The starting design is a 77-residue minibinder that sits with its first strand paired against a strand of the target, an SCP domain-containing protein from the Microgenomates group. Nothing here comes from a binding experiment: the structures and outcomes are all computed.

Target sequence: MFNLINRERVSRGIKLLTFDAKLVEVARVHAKDMFARGYFSHYSPENQTVADRAENLQVDFLVIGENLAYAPDIELAHKGFMNSEGHRANILSTDFSRVGVGIINGGIYGEMFVQVFTN

Starting binder sequence: MILFATLSKLEEIKKDEKERRILLSFLINYLKDKLGVDVKNFEGFKSEEEAFEKVLEILREAGYKKNEIIVLDFDDR

A model of the two together, with the target as the first chain:
């Protein structure tokens, strides 16, 4: 999924995003929690956001974005993000320099996809 | 937030307590925001499975075919 994001950016002359292991952890924590506690939302049951999750993992940032998908596979998830104006805007934003992707298998339906972007 | 579904796959998921629970709140909010349908105004739901079946009924009435790939795009931010 990281390679698909950067392929979209390079094809448009936009600078590549750097893979960030802390942002991967931010993404995976949320994906796992959504499965463990049975919800699909940017907000945890405690109203924690991606910004709160990043801060809890001591990530320094000024701007942050999050894309979520529940999909059968990576290709459908990516196609859906690129066909969605708000989600595509995160992938193509010149305000971001770093990205982390979390993908957790959900069972019968498919996988939970979380993309976290920061400056 | 993007959910990829078919009605036939959602029928399967209705029977699975965990995946049904994951998707129910998203689908309720999607219906309210995108279709103007407020499922929470439906009194008498006896279970999450019954609420999910009502959601499926509304999606069917919106014109989706059983095997059509549905892309449900909603942000709760």
């Amino acid at each position: 999924m990281f390679n698909l994001i950067n392929r979209e950016r390079v094809s448009r002359g936009i600078k590549l995003l750097t893979f960030d292991a802390k942002l991967v952890e931010v993404a995976r924590v949320h994906a796992k929690d959504m499965f463990a506690r049975g919800y699909f939302s940017h907000y945890s049951p405690e109203n924690q956001t991606v910004a709160d999750r990043a801060e809890n993992l001591q990530v320094d940032f000024l701007v942050i974005g999050e894309n979520l998908a529940y999909a059968p596979d990576i290709e459908l998830a990516h196609k859906g993000f690129m066909n969605s104006e708000g989600h595509r805007a995160n992938i193509l934003s010149t305000d971001f320099s770093r990205v982390g992707v979390g993908i957790i298998n959900g069972g019968i339906y498919g996988e939970m996809f979380v993309q976290v972007f920061t400056n | 937030m993007i959910l990829f579904a078919t009605l036939s796959k959602l029928e399967e998921i209705k029977k699975d307590e965990k995946e049904r629970r994951i998707l129910l709140s998203f689908l309720i909010n999607y219906l309210k925001d995108k279709l103007g349908v407020d499922v929470k105004n439906f009194e008498g739901f006896k279970s999450e499975e019954e609420a999910f079946e009502k959601v499926l009924e509304i999606l069917r009435e919106a014109g989706y075919k059983k095997n059509e790939i549905i892309v449900l795009d909603f942000d709760d931010r």

Binder Ile2 and Phe4 form backbone hydrogen bonds with the target strand carrying Leu68 and Tyr70. Two binder helices cover target Phe35, Gly38, Phe40, Ile108 and Tyr109, while aspartates near the binder's C-terminus reach target Ser41, His42 and Ser84. Each candidate is made from the current lead, the best design so far, and compared with it.

Candidate 1 carries p.Phe4Met and p.Val39Ile. Binder Phe4 lies against target Ala71, Leu76 and Gly80, while Val39, in a binder loop, has no lasting target contact. Computed binding goes up sharply, and both replacements are carried forward. Met4 keeps those neighbours and the backbone pairing with target Tyr70, though a backbone hydrogen bond to Tyr109 is lost. A flexible methionine may fit this shallow surface more easily than a rigid ring, but an indirect contribution from Ile39 cannot be excluded.

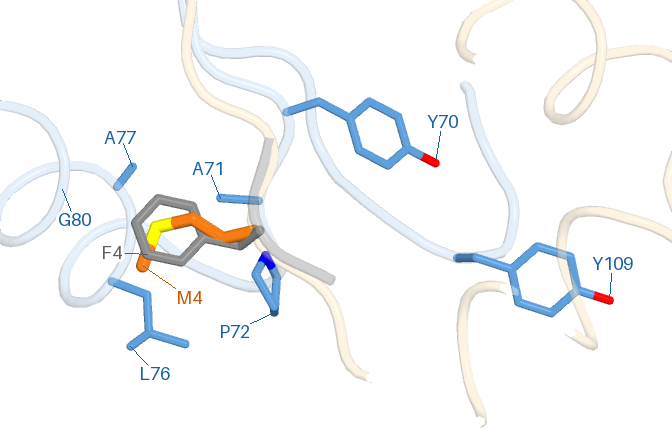
The p.Phe4Met site, with the old side chain in gray, the new one in orange, and target residues including Tyr70, Ala71, Leu76 and Gly80 in blue. Here and below, any dashes link polar atoms that lie close in one sampled model; only those that persist from model to model count as bonds in the text.

Candidate 2 combines p.Leu3Asn and p.Asp16Pro. Leu3, on the binder's first strand, rests on target Tyr70, and loop residue Asp16 just grazes target Ile108 and Tyr109. The pair scores far below the current lead and is dropped. No reliable binding pose emerges. Asparagine may remove useful hydrophobic packing from the strand, or proline may distort the loop.

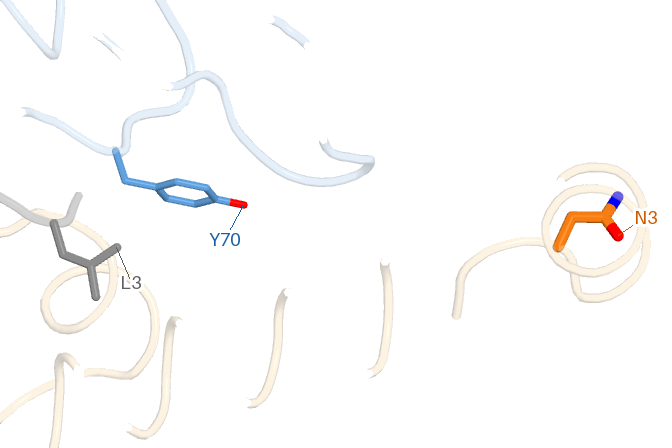
The p.Leu3Asn replacement beside target Tyr70, with the variant laid onto the earlier design's pose.

Candidate 3 introduces p.Met1His and p.Lys9Tyr. Binder Met1 nestles among target Phe40, Ser41, His42 and Leu68, and Lys9, in the binder's first helix, leans on target Tyr109. Predicted affinity decreases greatly, so neither is kept. The binder can no longer be placed with confidence. Both replacements exchange a flexible chain for a ring, which either site might struggle to accommodate.

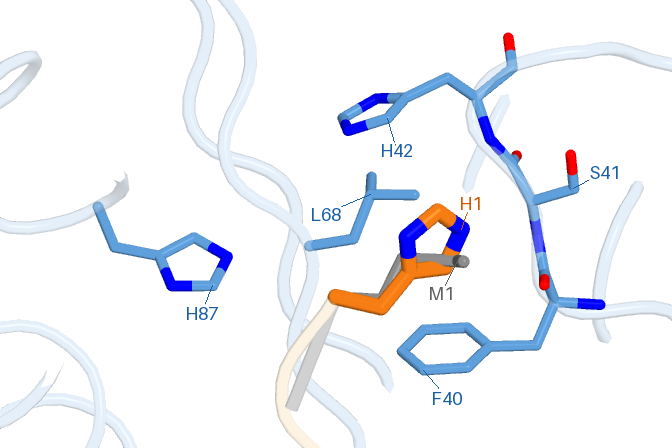
The p.Met1His replacement among target Phe40, Ser41, His42, Leu68 and His87.

Candidate 4 tests p.Ile2Glu with p.Ile22Val. Binder Ile2 touches target Gly80, Phe81 and His87. Ile22, in the binder's second helix, touches target Phe35 and Gly38 and shares a backbone hydrogen bond with Phe40. This design ranks worse and is set aside. Glu2 preserves the strand pairing but trades target Phe81 for Ala69, while Val22 retains only target Phe35. A charge in a largely nonpolar site and reduced helix packing are both plausible costs.

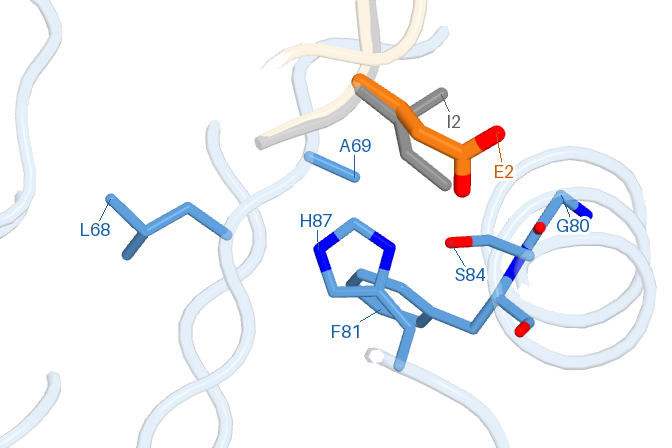
The p.Ile2Glu replacement with target Leu68, Ala69, Gly80, Phe81 and His87.

Candidate 5 makes one replacement, p.Leu3Lys, at the leucine resting on target Tyr70. It is predicted to diminish binding severely, and the current lead stands. The pose is too uncertain to yield contacts. Position 3 alone accounts for this loss, perhaps because a charged side chain is a poor substitute for leucine against an aromatic surface.

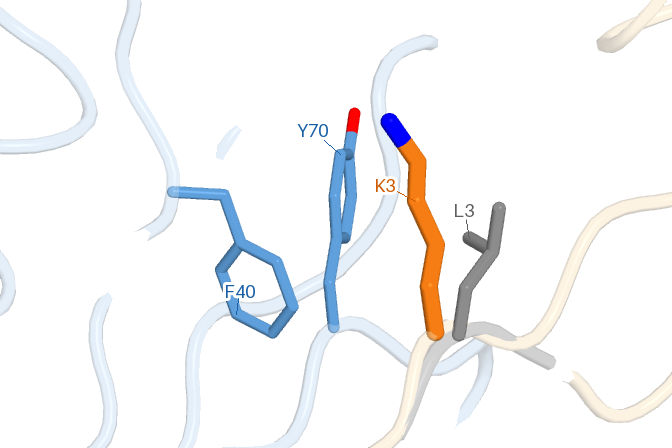
The p.Leu3Lys replacement near target Phe40 and Tyr70.

Candidate 6 pairs p.Leu3Gln with p.Arg21Phe. Binder Leu3 contacts target Tyr70, and Arg21 reaches from the second helix to target Gly38. Computed binding goes down steeply, and the pair is discarded. Again there is no trustworthy pose. Phe21 may contribute, but the similar results with asparagine, lysine and glutamine suggest that position 3 tolerates polarity poorly.

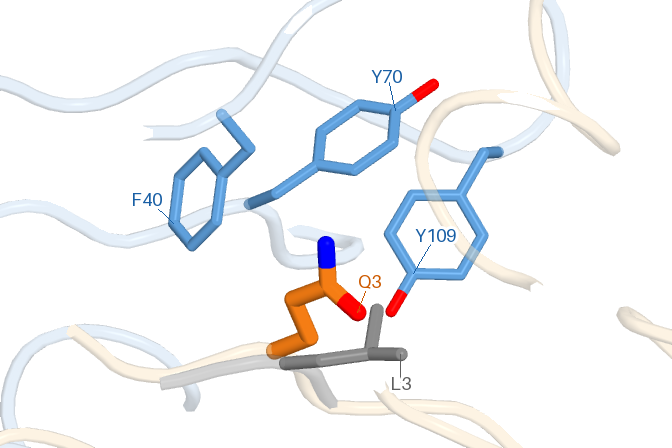
The p.Leu3Gln replacement with target Phe40, Tyr70 and Tyr109.

Candidate 7 shortens two side chains through p.Met1Ala and p.Ile22Gly. Binder Met1 touches target Phe40, Ser41, His42 and Leu68, and Ile22 covers target Phe35 and Gly38. The result scores about level with the current lead, which stays. Ala1 still touches target Phe40 and Leu68, Gly22 gives up its packing, and both keep their backbone hydrogen bonds. The backbone may matter more than the side chains here, or new hydrogen bonds from binder Lys9 and Asp16 to target Ile108 and Tyr109 may compensate.

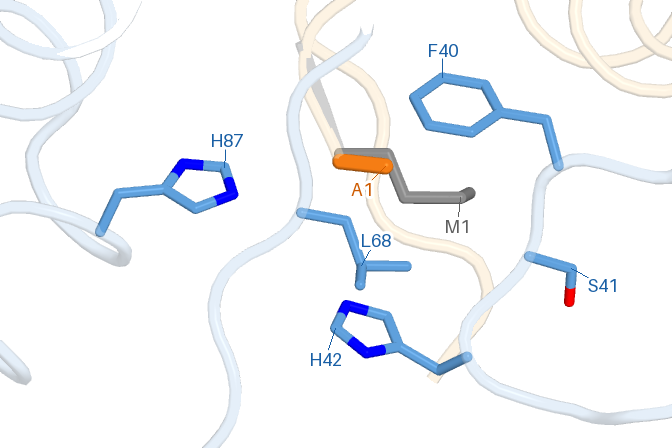
The p.Met1Ala replacement among target Phe40, Ser41, His42, Leu68 and His87.

Candidate 8 carries p.Asp75Thr. In the binder's tail, Asp75 hydrogen-bonds to the backbone of target Gly86 and lies against Gly86 and His87. Predicted affinity is essentially unchanged, and the replacement is not adopted. Thr75 only brushes target His42, but binder Asp76 gains a hydrogen bond to target Ser41. The tail seems able to exchange one polar attachment for another.

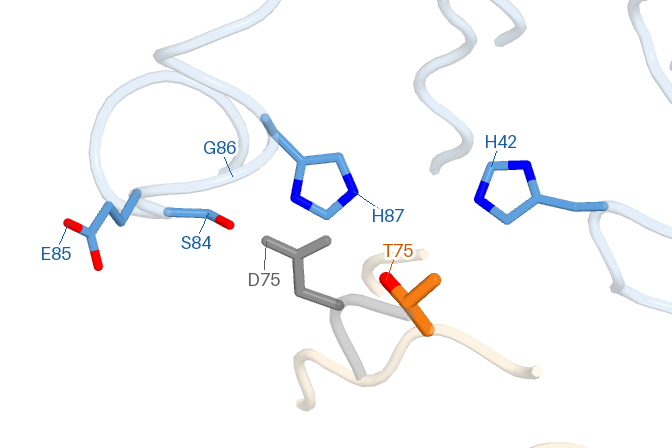
The p.Asp75Thr replacement near target His42, Ser84, Gly86 and His87.

Candidate 9 alters the first strand with p.Ile2Val and p.Met4Tyr. Binder Ile2 meets target Gly80, Phe81 and His87, while Met4 meets target Ala71, Leu76 and Gly80. It ranks far worse and is not kept. With no dependable pose, the cause stays open: valine may underfill its site, and tyrosine may crowd the space that methionine occupies.

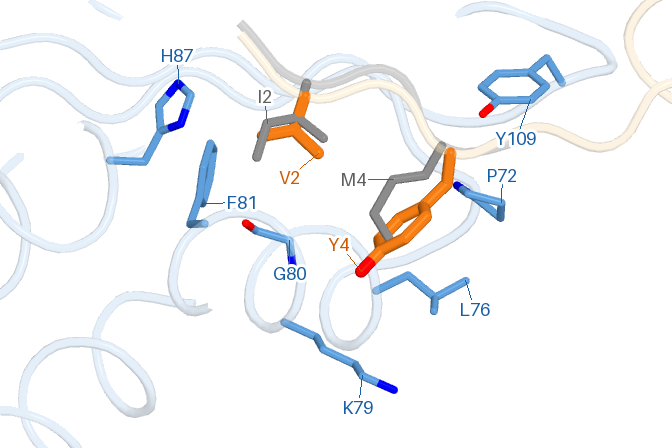
The p.Ile2Val and p.Met4Tyr replacements with target Pro72, Leu76, Gly80, Phe81 and His87.

Candidate 10 alters the second helix with p.Glu19Leu and p.Phe26Glu. Binder Glu19 hydrogen-bonds to target Tyr70 and the backbone of Ile108 and Tyr109, and binder Phe26 lies against target Phe40. A large decrease in predicted affinity rules the pair out. Leu19 touches target Phe35 and Tyr109 without hydrogen bonding, Glu26 has no stable contact, and binder Ile22 loses its backbone bond to target Phe40. Either exchange could be costly, since leucine cannot satisfy polar partners and glutamate is ill suited to a phenyl ring.

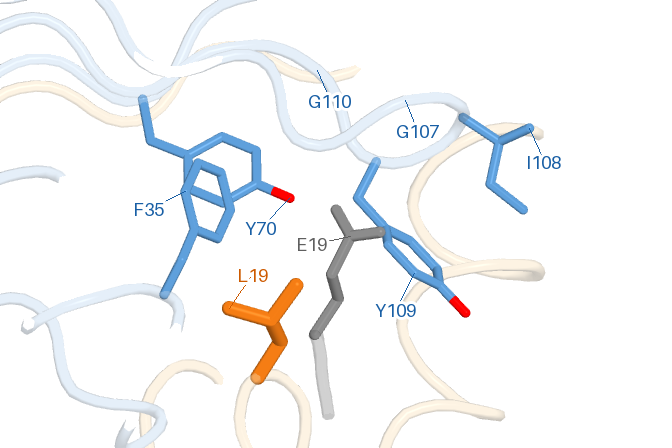
The p.Glu19Leu replacement with target Phe35, Tyr70, Ile108 and Tyr109.

Candidate 11 places p.Asp73Phe in the binder's second strand, where Asp73 hydrogen-bonds to target Ser84. It scores below the current lead and is dropped. Phe73 finds no lasting partner, although binder Phe74 now touches target Ser84 and other contacts shift. The lost hydrogen bond is the simplest explanation.

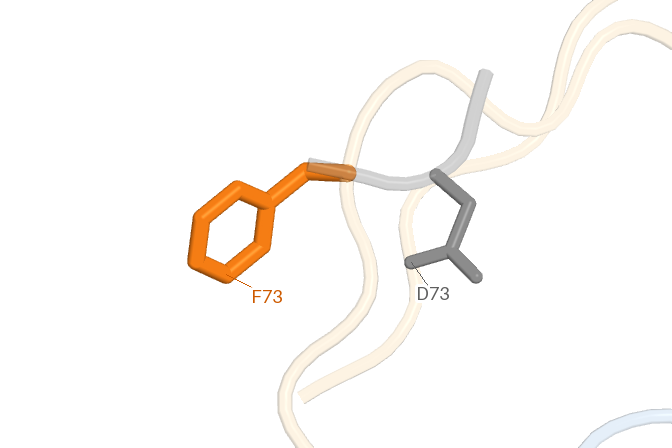
The p.Asp73Phe replacement, with the old binder laid onto the new pose and no target residue close enough to draw.

Candidate 12 joins p.Ile13Leu and p.Asp76Glu. Ile13, in the binder's first helix, contacts target Tyr109, and tail residue Asp76 skims target His42. Computed binding goes down, so the current lead remains. Leu13 keeps its contact, and Glu76 hydrogen-bonds to target Ser41 and the His42 backbone while touching Tyr43. Binder Asp75, however, loses its bond to target Gly86. The longer side chain may pull the tail out of position, though these contacts do not clearly explain the decline.

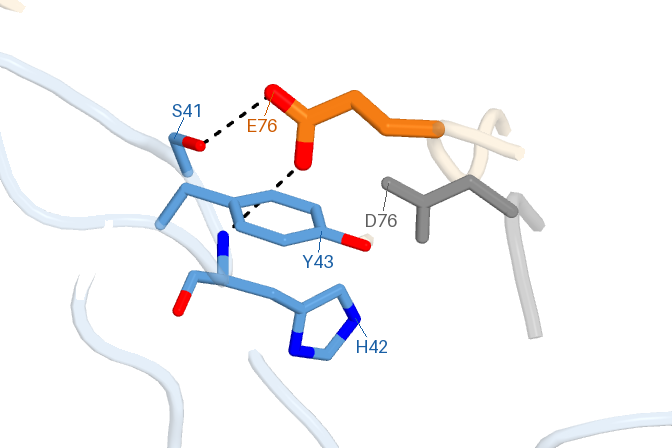
The p.Asp76Glu replacement beside target Ser41, His42 and Tyr43.

Candidate 13 carries p.Leu23Trp, at a second-helix position that touches target Tyr70. The replacement is predicted to boost binding, and this design becomes the current lead. Trp23 stays on Tyr70, while binder Leu3 shifts from that ring to target Phe40. Binder Asp16 gains a hydrogen bond to target Tyr109, and Lys18 gains one to the backbone of target Phe35. The broad indole probably covers the tyrosine more fully and helps neighbouring residues settle.

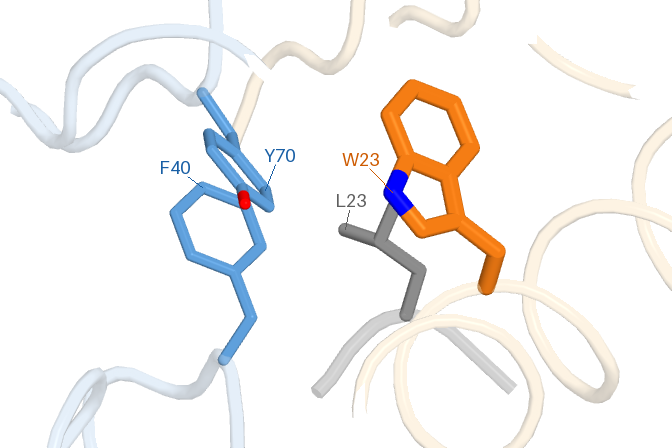
The p.Leu23Trp replacement beside target Phe40 and Tyr70.

Candidate 14 combines p.Leu3Phe and p.Phe26Met, at two binder positions that now both touch target Phe40. It falls far below the current lead and is discarded. Phe3 reaches target Phe40 and Tyr70, but Met26 hardly meets Phe40, and binder Asp16 loses its hydrogen bond to target Tyr109. Extra bulk at position 3 or the missing ring at position 26 could be responsible.

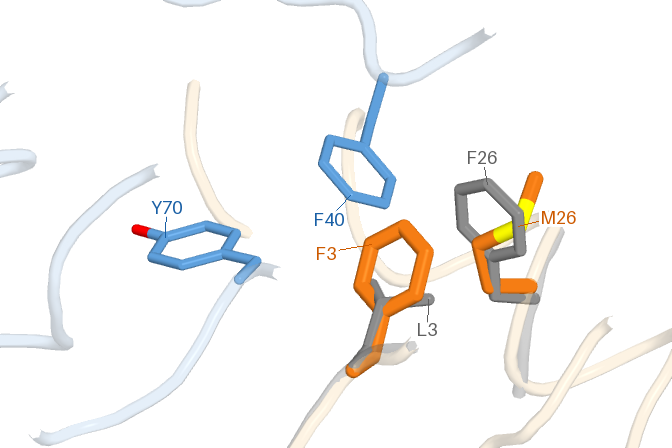
The p.Leu3Phe and p.Phe26Met replacements with target Phe40 and Tyr70.

Candidate 15 brings p.Lys18Arg and p.Asn29Asp to the second helix. Binder Lys18 hydrogen-bonds to the backbone of target Phe35 and touches Gly38, whereas binder Asn29 has no persistent target contact. Predicted affinity increases, and both replacements pass into the current lead. Arg18 keeps the lysine's contacts and adds packing against target Phe35, while Asp29 stays out of contact. Binder Leu3 regains target Tyr70, and Asp75 gains hydrogen bonds to target Ser84 and the His87 backbone. Arginine's flat, charged end may suit the aromatic ring, but its effect is not separated from that of Asp29.

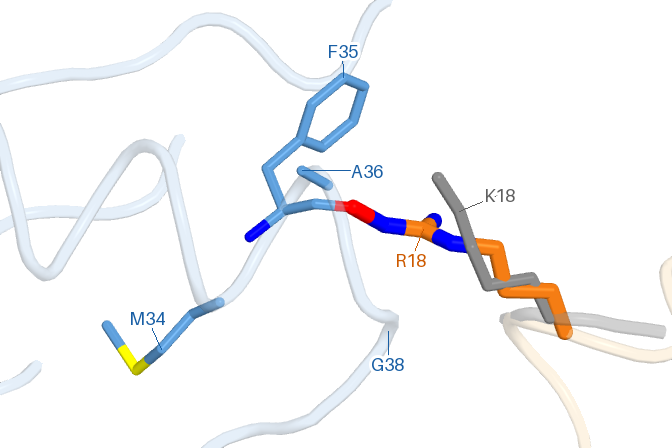
The p.Lys18Arg replacement near target Met34, Phe35, Ala36 and Gly38.

Candidate 16 tests p.Ile2Glu with p.Arg18Lys. Binder Ile2 sits against target Gly80, Phe81 and His87, and Arg18 against target Phe35 and Gly38. Computed binding goes down by a wide margin, and neither is retained. Glu2 keeps its neighbours, adds target Ala69 and hydrogen-bonds to His87, but binder Asp75 loses its bonds to that histidine. Lys18 gives up the packing on target Phe35. As in candidate 4, partly burying a carboxylate may be costly, although a second replacement again clouds the attribution.

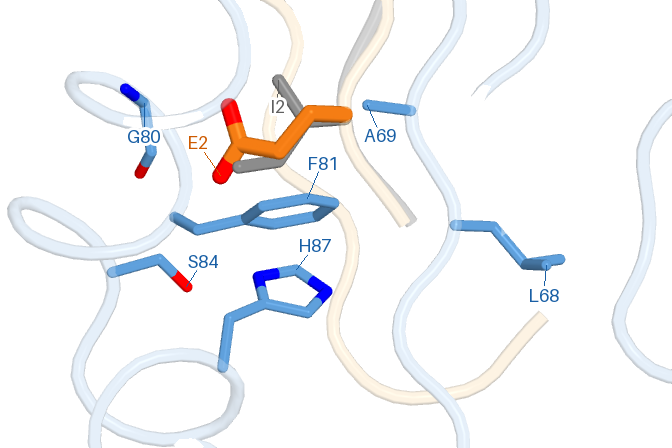
The p.Ile2Glu replacement among target Ala69, Gly80, Phe81, Ser84 and His87.

Candidate 17 carries p.Lys34Arg, at a second-helix position with no sustained target contact. It ranks far worse, leaving the current lead in place. Binder Arg34 has no sustained contact either, so the interface contacts do not explain this result.

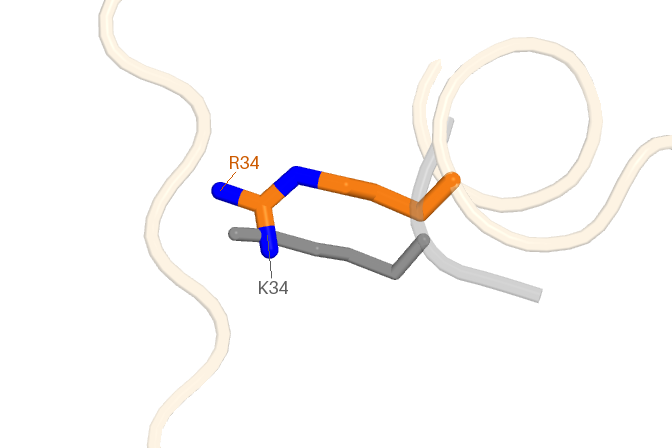
The p.Lys34Arg replacement, with the old binder laid onto the new pose and no target residue near enough to show.

The best design overall is candidate 15, which carries p.Phe4Met, p.Lys18Arg, p.Leu23Trp, p.Asn29Asp and p.Val39Ile. It scores far above the starting design, and its interface is predicted with confidence.

Final binder sequence: MILMATLSKLEEIKKDERERRIWLSFLIDYLKDKLGVDIKNFEGFKSEEEAFEKVLEILREAGYKKNEIIVLDFDDR

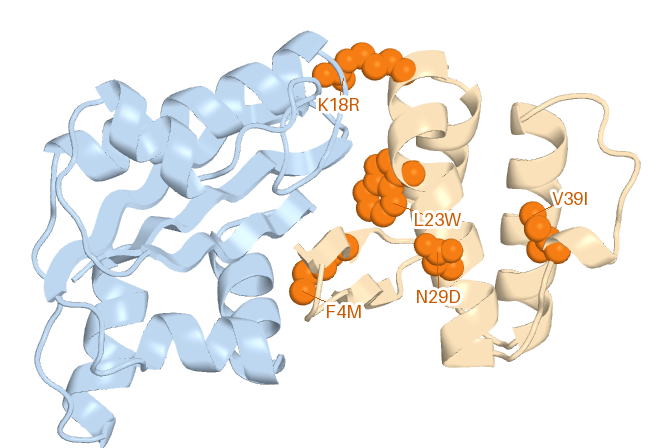
The whole final complex, with the target in pale blue, the binder in pale orange and the side chains that differ from the start as orange spheres.

Against this target, the predictions favor a hydrophobic binder strand whose backbone pairs with target Leu68 and Tyr70. The preferred strand has isoleucine at position 2 against target Phe81 and His87, leucine at 3 against target Phe40 and Tyr70, and methionine at 4 against target Ala71 and Leu76. In the second helix, they favor Trp23 over target Tyr70, Phe26 on target Phe40, Arg18 at target Phe35, and Glu19 as a hydrogen-bond partner for target Tyr70. Of the adopted replacements, only Trp23 is shown to help on its own. Binder position 73 appears to need a polar partner for target Ser84, whereas positions 1, 22 and 75 can accept some changes with little net effect.

The predictions disfavor polar or charged side chains at binder positions 2 and 3, and designs that give up Glu19 or the ring at 26, although most of that evidence comes from paired replacements. Extra contacts do not guarantee higher predicted affinity, and even a conservative replacement outside the interface, as at binder position 34, can lower it greatly.